Biochemist: The target is 1,4-dihydroxy-6-naphthoate synthase from Paenibacillus: MLLDEIDLFCKMFIDTDAGYEEVAQYVSESIDGKRGRWVISSPCCAIYLRGNDEFDESKRLEHPCGFLFSRYYLDIEPNEGIDSYFYIACISKLLVDLRDSGCRAVAACDFEQMLT

The starting antibody Fv, numbered sequentially along each chain, is: VH: EVKLHQSGAELVNPGASVKISCKAPGYTSTVLILEWVKQRPGHGLEWIGEIDVYKGETNYNEKFKDKATFTADTSSNTAYMQLSSLTSDDSAVYYCAKSPTYYWGQGTTVTVSS VL: DIELTQSPSSMYASLGERVTITCKASQDVSEVLNWFQQKPGKSPKTLIYHSDFLKDGVPSRFSGSGSGQDYSLIISSLEFEDMGIYYCLQDYADPATFGGGTKLELK

Structure prediction before any mutation:
Amino acid sequence: MLLDEIDLFCKMFIDTDAGYEEVAQYVSESIDGKRGRWVISSPCCAIYLRGNDEFDESKRLEHPCGFLFSRYYLDIEPNEGIDSYFYIACISKLLVDLRDSGCRAVAACDFEQMLT
Amino acid sequence: EVKLHQSGAELVNPGASVKISCKAPGYTSTVLILEWVKQRPGHGLEWIGEIDVYKGETNYNEKFKDKATFTADTSSNTAYMQLSSLTSDDSAVYYCAKSPTYYWGQGTTVTVSS
Amino acid sequence: DIELTQSPSSMYASLGERVTITCKASQDVSEVLNWFQQKPGKSPKTLIYHSDFLKDGVPSRFSGSGSGQDYSLIISSLEFEDMGIYYCLQDYADPATFGGGTKLELK
């Protein structure tokens, strides 16, 4: 797989009853991020935590596409010049940490099979 | 690296409006948040607000809420700032910048004739 | 609004000197503080973002540090091209706010 040709942008859906501030804290702690007005920035990436306009409490637990109706999602982009393997490892850690915090997390990106 | 192109200098009458553009040609990410910043001659920098070009969401400094209006054209990666009811205090260089690391445009000078 | 107080407002320094510019916030900004350099007639140029992340392409003689309310930009060995005005910005809370600037001149 040629990482230079893969879009490293990642969207990660987060299903949880936790509030925005609590989720932002989970994310910032996972990536050693610094939380700004719109963005959580770390050495590897910039993460935008968003409320999902498609959120639907009745649909969010449905299989196989319920994750699309999760309360939140992250838009994640790599920092300029970052090593692609280091970035993907950061996303993998984030995914695991969110799940360990009790969230249902699903990554939607071109490198899903490289995530833990 | 993001390169931002702003529209050219404006000389305008008091009371008029002006619309400044900021374009990110060739930008291919799905997140484009552009900041607007004012610098008066001999003064520092003031944050006016920001727009998420692709979602259309805006956030204004309350000081500028009645002065500035942001719009965007997602198909051309362009943000616009309209300044209304111009006075001499609006004479400044206006910058756009891409957050969060602030890649800056070249600036647009607005001069309000007196 | 969070006020940022830069010190000094202006200074002279010699080539090769270590220069420190400070930015004090009126409340905790959790390291979400950026540093910019601006030369006459030019756009600002980002040096440091989020307190200590050096922007790609910026010389390694520039560094940032700080936490809470107290932040510093450091030039380890001043070069001629480092003359200009330096600004901090807190990007932590709405509205984002800039410091008043520090003018750096060659002695």
């Amino acid at each position: 797989m040629l990482l230079d040709e893969i879009d490293l942008f990642c969207k990660m859906f987060i299903d949880t009853d936790a509030g925005y501030e609590e989720v932002a804290q989970y994310v910032s702690e996972s990536i050693d991020g610094k939380r700004g007005r719109w963005v959580i920035s770390s050495p590897c990436c910039a993460i935008y935590l968003r409320g999902n306009d498609e959120f639907d409490e009745s649909k969010r637990l449905e299989h196989p596409c319920g994750f699309l109706f999760s309360r939140y999602y992250l838009d994640i982009e790599p920092n300029e010049g970052i090593d692609s393997y280091f970035y993907i490892a950061c996303i993998s850690k984030l995914l695991v940490d969110l799940r360990d915090s009790g969230c249902r997390a699903v990554a939607a990106c071109d490198f899903e099979q490289m995530l833990t | 690296e993001v390169k931002l192109h702003q529209s050219g200098a404006e000389l305008v009458n008091p009371g008029a409006s002006v619309k400044i553009s900021c374009k990110a040609p060739g930008y291919t990410s799905t997140v484009l948040i552009l900041e607007w910043v004012k610098q008066r001659p001999g003064h520092g920098l003031e944050w006016i607000g920001e727009i998420d070009v692709y979602k259309g969401e805006t956030n204004y400094n309350e000081k500028f809420k009645d002065k500035a209006t942001f719009t965007a054209d997602t198909s051309s990666n362009t943000a616009y700032m309209q300044l209304s009811s111009l006075t001499s205090d609006d004479s400044a260089v206006y910058y756009c910048a891409k957050s969060p690391t602030y890649y800056w445009g070249q600036g647009t000078t607005v001069t309000v004739s007196s | 609004d969070i006020e940022l107080t830069q010190s000094p407002s202006s200074m002279y320094a010699s080539l090769g000197e270590r220069v420190t510019i400070t930015c004090k916030a009126s409340q905790d900004v959790s390291e979400v503080l950026n540093w910019f350099q601006q030369k006459p007639g030019k756009s600002p140029k980002t040096l440091i973002y989020h307190s200590d992340f050096l922007k790609d392409g910026v010389p390694s003689r520039f560094s940032g540090s700080g936490s809470g309310q107290d932040y510093s930009l450091i030039i380890s060995s001043l070069e001629f091209e480092d003359m200009g005005i330096y600004y901090c910005l807190q990007d932590y809370a709405d509205p984002a706010t800039f410091g008043g600037g520090t003018k750096l001149e060659l002695k």

Structural biologist: Every structure and binding effect here is computed rather than measured.

Biochemist: The first trial combines heavy Y27L and V31R with light S51A. What happens?

Structural biologist: The set is expected to hurt, so the starting design remains the parent. In CDR-H1, Arg31 rests on the target's Tyr48 and Asp75 as valine does, but brings positive charge near the target's Arg50, probably unfavorably. Leu27 loses tyrosine's faint contact with target Glu77, while CDR-L2 position 51 grazes target Lys34 either way.

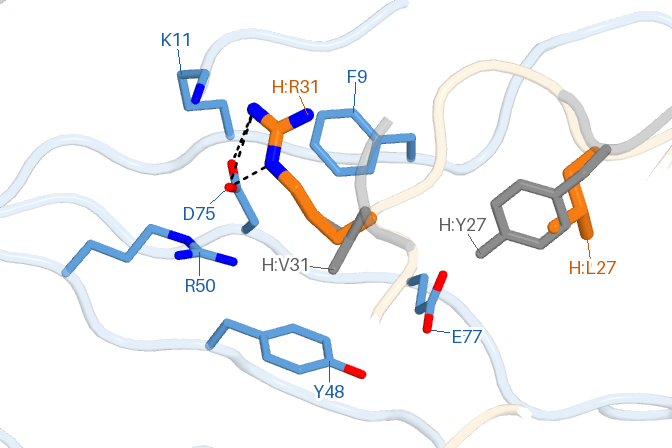
Heavy V31R and Y27L near target Tyr48, Arg50, Asp75 and Glu77, with old side chains gray, new ones orange and target residues blue. Only one of the repeated predictions is pictured each time, with dashes for its possible hydrogen bonds; the description keeps to bonds found in a majority of the models.

Biochemist: What about heavy T28K with light D56N and Y92W?

Structural biologist: This is predicted to improve binding and becomes the parent. In CDR-L2, Asp56 sits near the target's similarly charged Glu80, whereas neutral asparagine hydrogen-bonds to that residue's backbone and lies against Gly81. Heavy Lys28 reaches target Asp7 and Phe9, which threonine doesn't, and Trp92 in CDR-L3 covers target Gly36 and Arg37 more fully than tyrosine. Any of these could contribute.

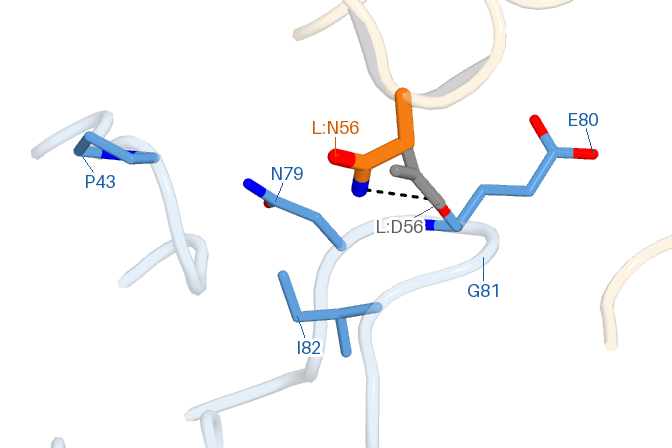
Light D56N beside target Glu80 and Gly81, with the old binder overlaid on the new pose.

Biochemist: And light S30G with F53Y?

Structural biologist: The pair is predicted to impair binding and is dropped. Position 30 in CDR-L1 makes no lasting contact either way. In CDR-L2, Phe53 lies across the target's Gly33, Lys34, Ser41, Ser42 and Pro43, and tyrosine lets go of Gly33 and Ser41. Glycine might also loosen its loop, so the cause is unclear.

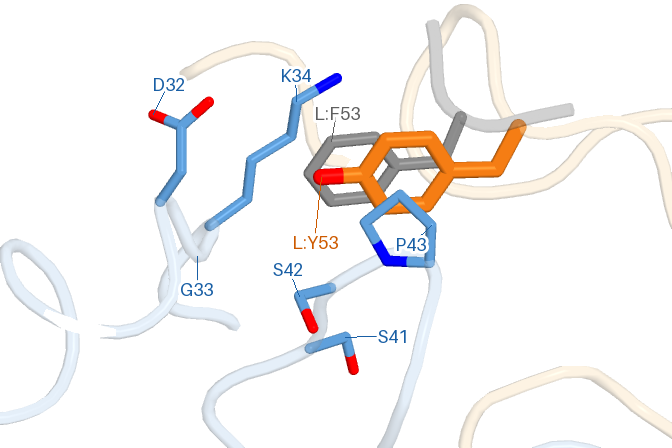
Light F53Y among target Gly33, Lys34, Ser41, Ser42 and Pro43.

Biochemist: How do light Y49V, F53E and N56Y fare?

Structural biologist: They are predicted to destabilize the complex greatly. The parent's framework Tyr49 rests on target Ser41 and hydrogen-bonds to Asn79 and the Ser42 backbone, all of which short, nonpolar valine gives up. Glu53 and Tyr56 also disengage, so this whole stretch of the light chain loses its hold. The parent stays.

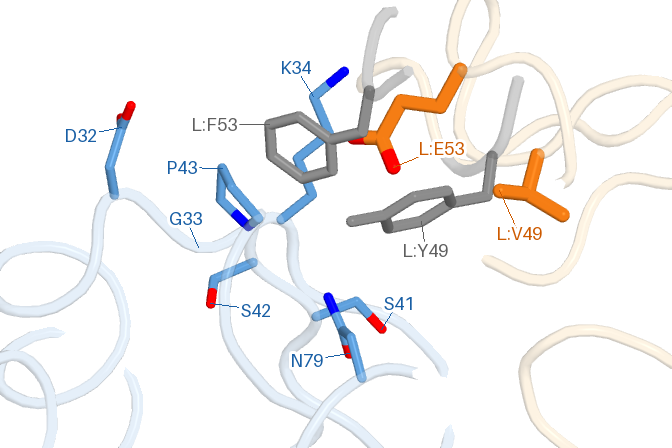
Light F53E and Y49V near target Lys34, Ser41, Pro43 and Asn79.

Biochemist: Suppose the light chain takes H50Y and F53I.

Structural biologist: That is expected to hurt badly, and neither is kept. Tyr50 preserves histidine's contacts with target Lys34 and Ser41 but loses the hydrogen bond to the Arg35 backbone. Ile53 touches only target Pro43. A branched side chain probably cannot cover this surface as a flat ring does.

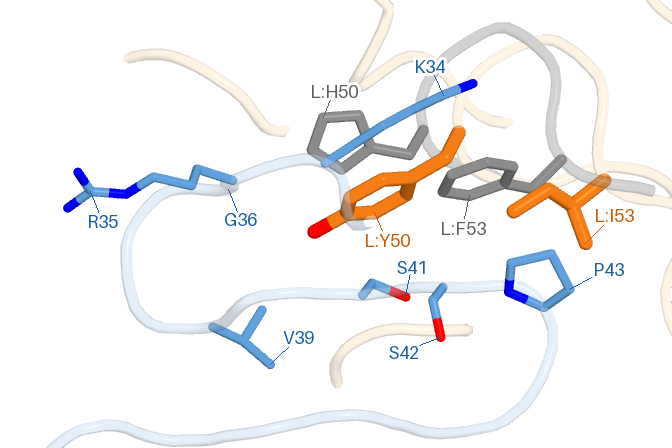
Light H50Y and F53I near target Lys34, Arg35, Ser41 and Pro43.

Biochemist: Next come heavy Y27R and light F53V and D94E.

Structural biologist: Binding is predicted to be severely impaired, so the parent stands. Heavy Arg27 gives up tyrosine's contact with target Phe9 and its hydrogen bond to Glu77, and light Val53 no longer reaches its patch. The longer Glu94 in CDR-L3 settles more closely against target Arg37, apparently too little compensation.

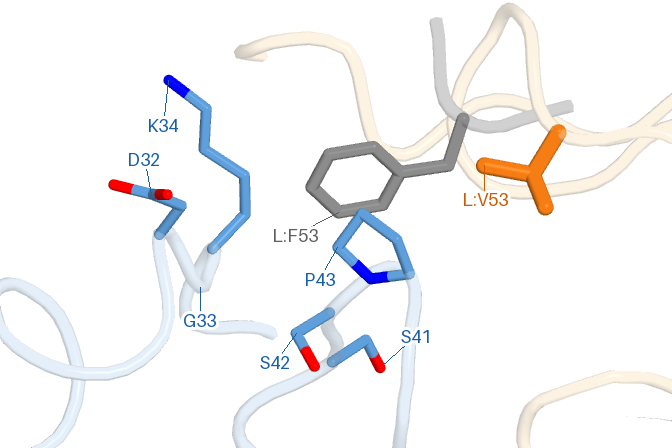
Light F53V with target Lys34, Ser41, Ser42 and Pro43.

Biochemist: What of heavy I33D with light F53L and D91L?

Structural biologist: They are predicted to destabilize the complex severely and are discarded. No reliable pose emerges, so I can only reason from the parent. There, Ile33 in CDR-H1 sits against target Trp38, a hydrophobic contact ill suited to aspartate. Leucine also removes the ring at light 53 and the charge at light 91, beside target Arg37.

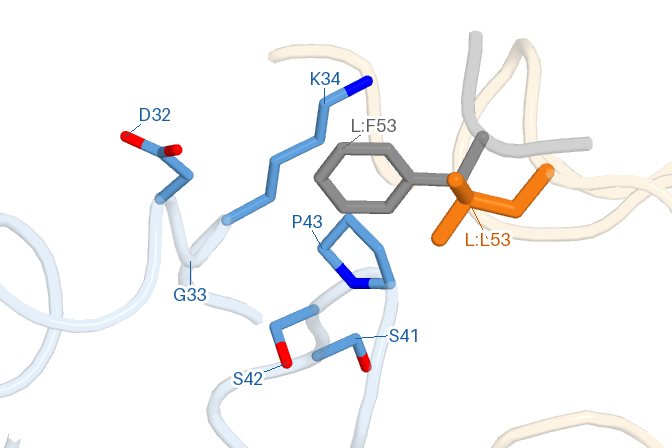
Light F53L with target Gly33, Lys34, Ser42 and Pro43.

Biochemist: And light Y49L, H50Q and W92D?

Structural biologist: These are expected to hurt a great deal and aren't carried forward. The pose moves, and Leu49, lacking tyrosine's reach and hydroxyl, leaves the target. Gln50 trades hydrogen bonds with target Lys34 and Arg35 for one to the Ser41 backbone. Asp92 only skims Gly36 and Arg37, which tryptophan covers, despite a charge that should suit arginine.

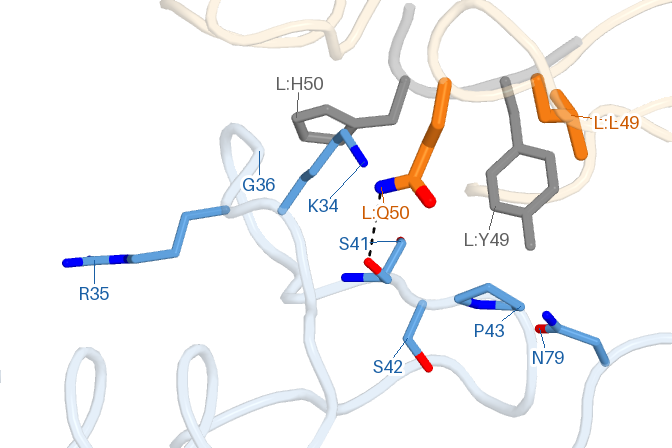
Light H50Q and Y49L near target Lys34, Arg35, Ser41 and Asn79.

Biochemist: What follows from heavy K28T and I33L with light N56D?

Structural biologist: The combination is predicted to impair binding sharply, leaving the parent in place. It yields no trustworthy pose. Two changes are reversions, removing the lysine that meets target Asp7 and Phe9 and restoring an acid near target Glu80. Leu33 reshapes the side chain facing target Trp38, but I can't separate these effects.

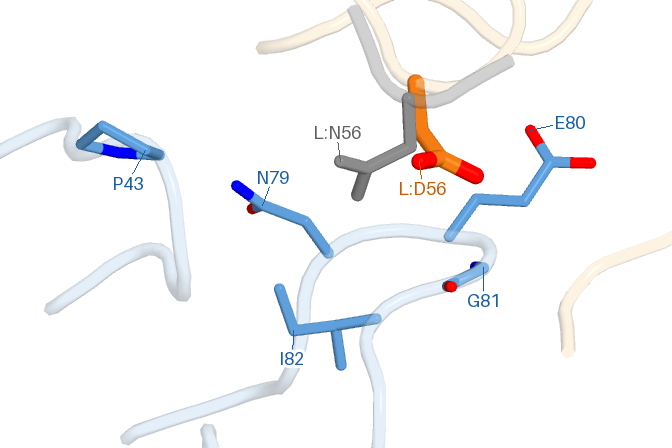
Light N56D beside target Asn79, Glu80 and Gly81.

Biochemist: How about heavy S99K with light F53T?

Structural biologist: This pair is expected to hurt heavily and is set aside. Ser99 in CDR-H3 just brushes target Tyr48 and Glu77, while lysine places positive charge near target Arg37. Small, polar Thr53 loses the ring's contacts. Both repulsion and lost packing are plausible causes.

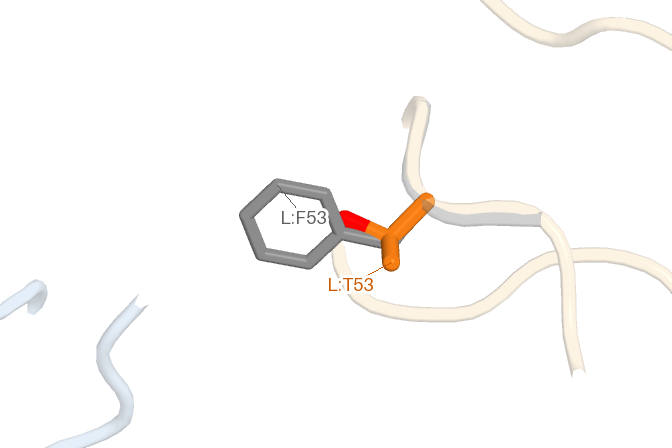
Light F53T, with the old binder overlaid on the new pose and no target residue near enough to draw.

Biochemist: And heavy T30R with K98L?

Structural biologist: Together they are predicted to destabilize the complex strongly, so neither stays. Unlike threonine, Arg30 in CDR-H1 engages the target, pairing with Asp7, resting on Phe9 and making a backbone-mediated hydrogen bond with Glu77. But Leu98 in CDR-H3 cannot replace lysine's salt bridge to Glu77, and heavy Tyr27 loses its bond there too. Those losses may outweigh the gains.

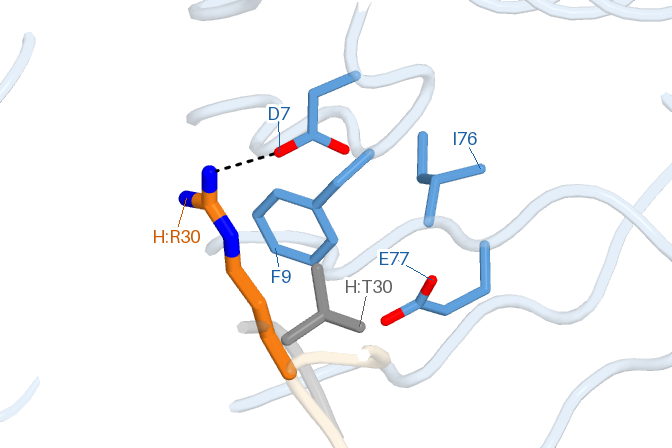
Heavy T30R near target Asp7, Phe9 and Glu77.

Biochemist: What do heavy Y54G and light S51T do?

Structural biologist: They are expected to help, giving a new parent. The local contacts don't explain it: position 54 in CDR-H2 stays clear of the target, and Thr51 grazes target Lys34 as serine does. Elsewhere, heavy Lys28 gains a salt bridge to target Asp7 and heavy Val31 meets Phe9, while heavy Tyr27 leaves Phe9 and Glu77. The effect may be indirect, through loop positioning.

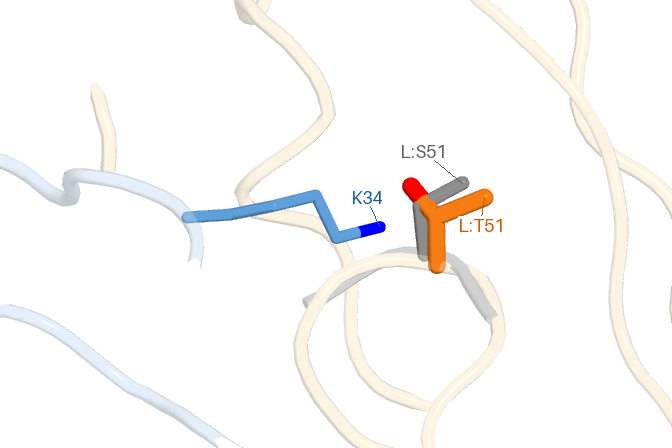
Light S51T beside target Lys34.

Biochemist: Now take heavy E50R with light F53Y and D91H.

Structural biologist: This trio is predicted to stabilize the complex and becomes the parent. Tyr53 keeps the ring's packing and adds hydrogen bonds to the backbone of target Asp32 and Lys34. Heavy Glu50 and light Asp91 both surrender salt bridges to target Arg37, and His91 scarcely touches it, but light Asp94 picks one up. Heavy Arg50, in CDR-H2, lies against target Trp38 despite the like charge of Arg37 nearby. Since F53Y also appears in the unfavorable trial with S30G, its value may depend on context.

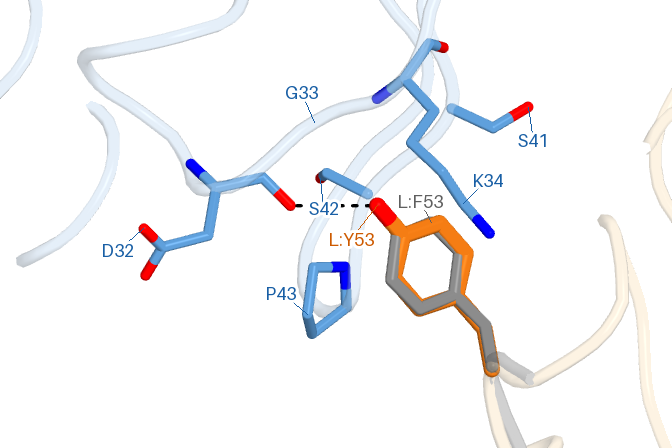
Light F53Y among target Asp32, Lys34, Ser41, Ser42 and Pro43.

Biochemist: What about heavy I33L with light V32H and D52Y?

Structural biologist: They are predicted to impair binding drastically and are dropped. With no dependable pose, the new contacts are unknown. Tyr52 removes the CDR-L2 acid paired with target Lys34, His32 adds bulk in CDR-L1 near target Gly36, and Leu33 alters the fit against Trp38. Every trial replacing heavy Ile33 ends without a clear pose, though always alongside other changes.

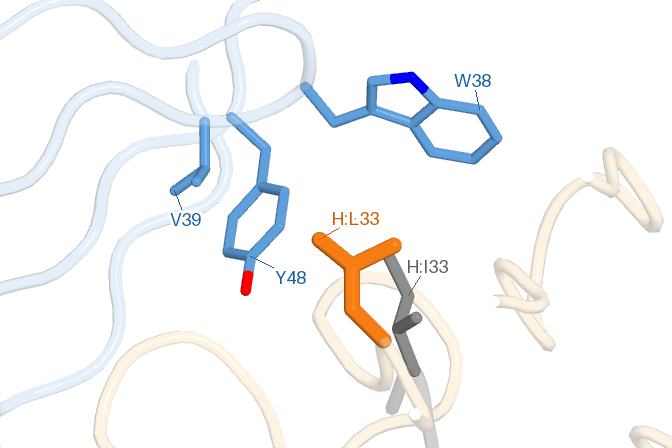
Heavy I33L near target Trp38, Val39 and Tyr48.

Biochemist: And heavy Y27K and P100R with light N56H?

Structural biologist: These are expected to hurt, so the parent holds. Heavy Tyr27, now hydrogen-bonded to target Glu80, gives way to a lysine that turns toward Asp4 and Asp7. Light His56 stays against Glu80 but loses asparagine's backbone bond. In CDR-H3, Arg100 keeps target Val39 and exchanges Ala46 for Trp38 and a bond to Ser41. Losing the bonds to Glu80 or proline's rigidity could be responsible.

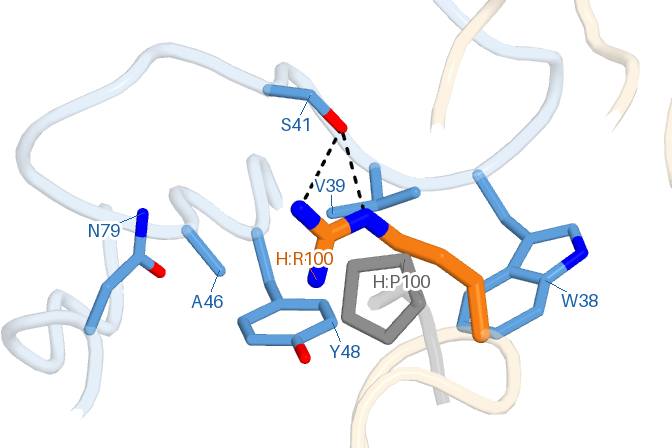
Heavy P100R near target Trp38, Val39, Ser41 and Ala46.

Biochemist: How does heavy R50F with light H91W come out?

Structural biologist: It is predicted to destabilize the complex and isn't kept. Light Trp91 does more than histidine, meeting target Trp38 and Val39 and making a backbone-mediated bond with Arg37, but neighboring Trp92 loses its own such bond. Heavy Phe50 removes the like charge near Arg37 yet abandons Trp38. The added rings may simply redistribute contacts.

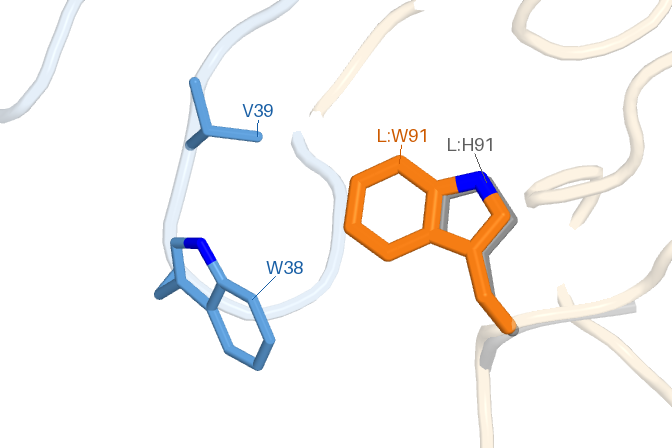
Light H91W beside target Trp38 and Val39.

Biochemist: Which design is best overall?

Structural biologist: The one carrying heavy T28K, E50R and Y54G with light S51T, F53Y, D56N, D91H and Y92W. It is predicted to bind far better than the start, with a confidently modelled interface.

Its sequence is: VH: EVKLHQSGAELVNPGASVKISCKAPGYKSTVLILEWVKQRPGHGLEWIGRIDVGKGETNYNEKFKDKATFTADTSSNTAYMQLSSLTSDDSAVYYCAKSPTYYWGQGTTVTVSS VL: DIELTQSPSSMYASLGERVTITCKASQDVSEVLNWFQQKPGKSPKTLIYHTDYLKNGVPSRFSGSGSGQDYSLIISSLEFEDMGIYYCLQHWADPATFGGGTKLELK

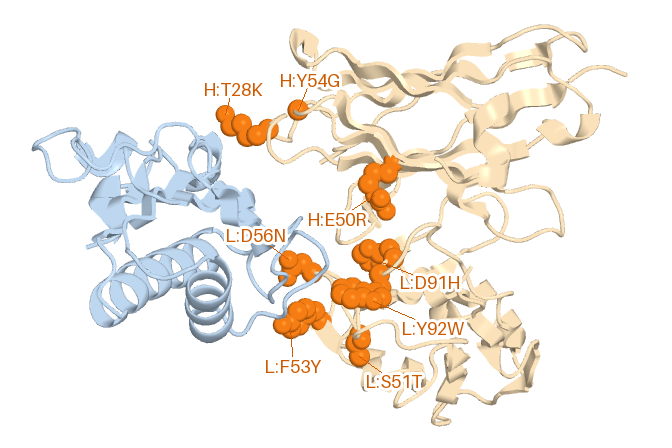
The whole final complex, with the target pale blue, the binder pale orange and side chains that differ from the start as orange spheres.

Biochemist: So what does this target want from a binder?

Structural biologist: The predictions favor aromatic side chains over the target's loops: light Tyr49 and His50 around Ser41, tyrosine or phenylalanine at light 53 between Lys34 and Pro43, and light Trp92 on Arg37. Nonpolar heavy Val31, Ile33 and Pro100 cover target Tyr48, Trp38 and Val39.

Around these, they favor matched charges: heavy Lys28 with target Asp7, heavy Lys98 with Glu77, light Glu31 and Asp52 with Lys34, and light Asp94 with Arg37, which doesn't seem to need every nearby acid. Target Glu80 suits hydrogen-bond donors such as light Asn56 and heavy Tyr27.

Because the changes come in groups, individual lessons remain inferences. Still, the predictions argue against nonaromatic residues at light 49 or 53, an acid at light 56, positive charge at heavy 31 or 99, and replacing heavy Ile33 or Lys98.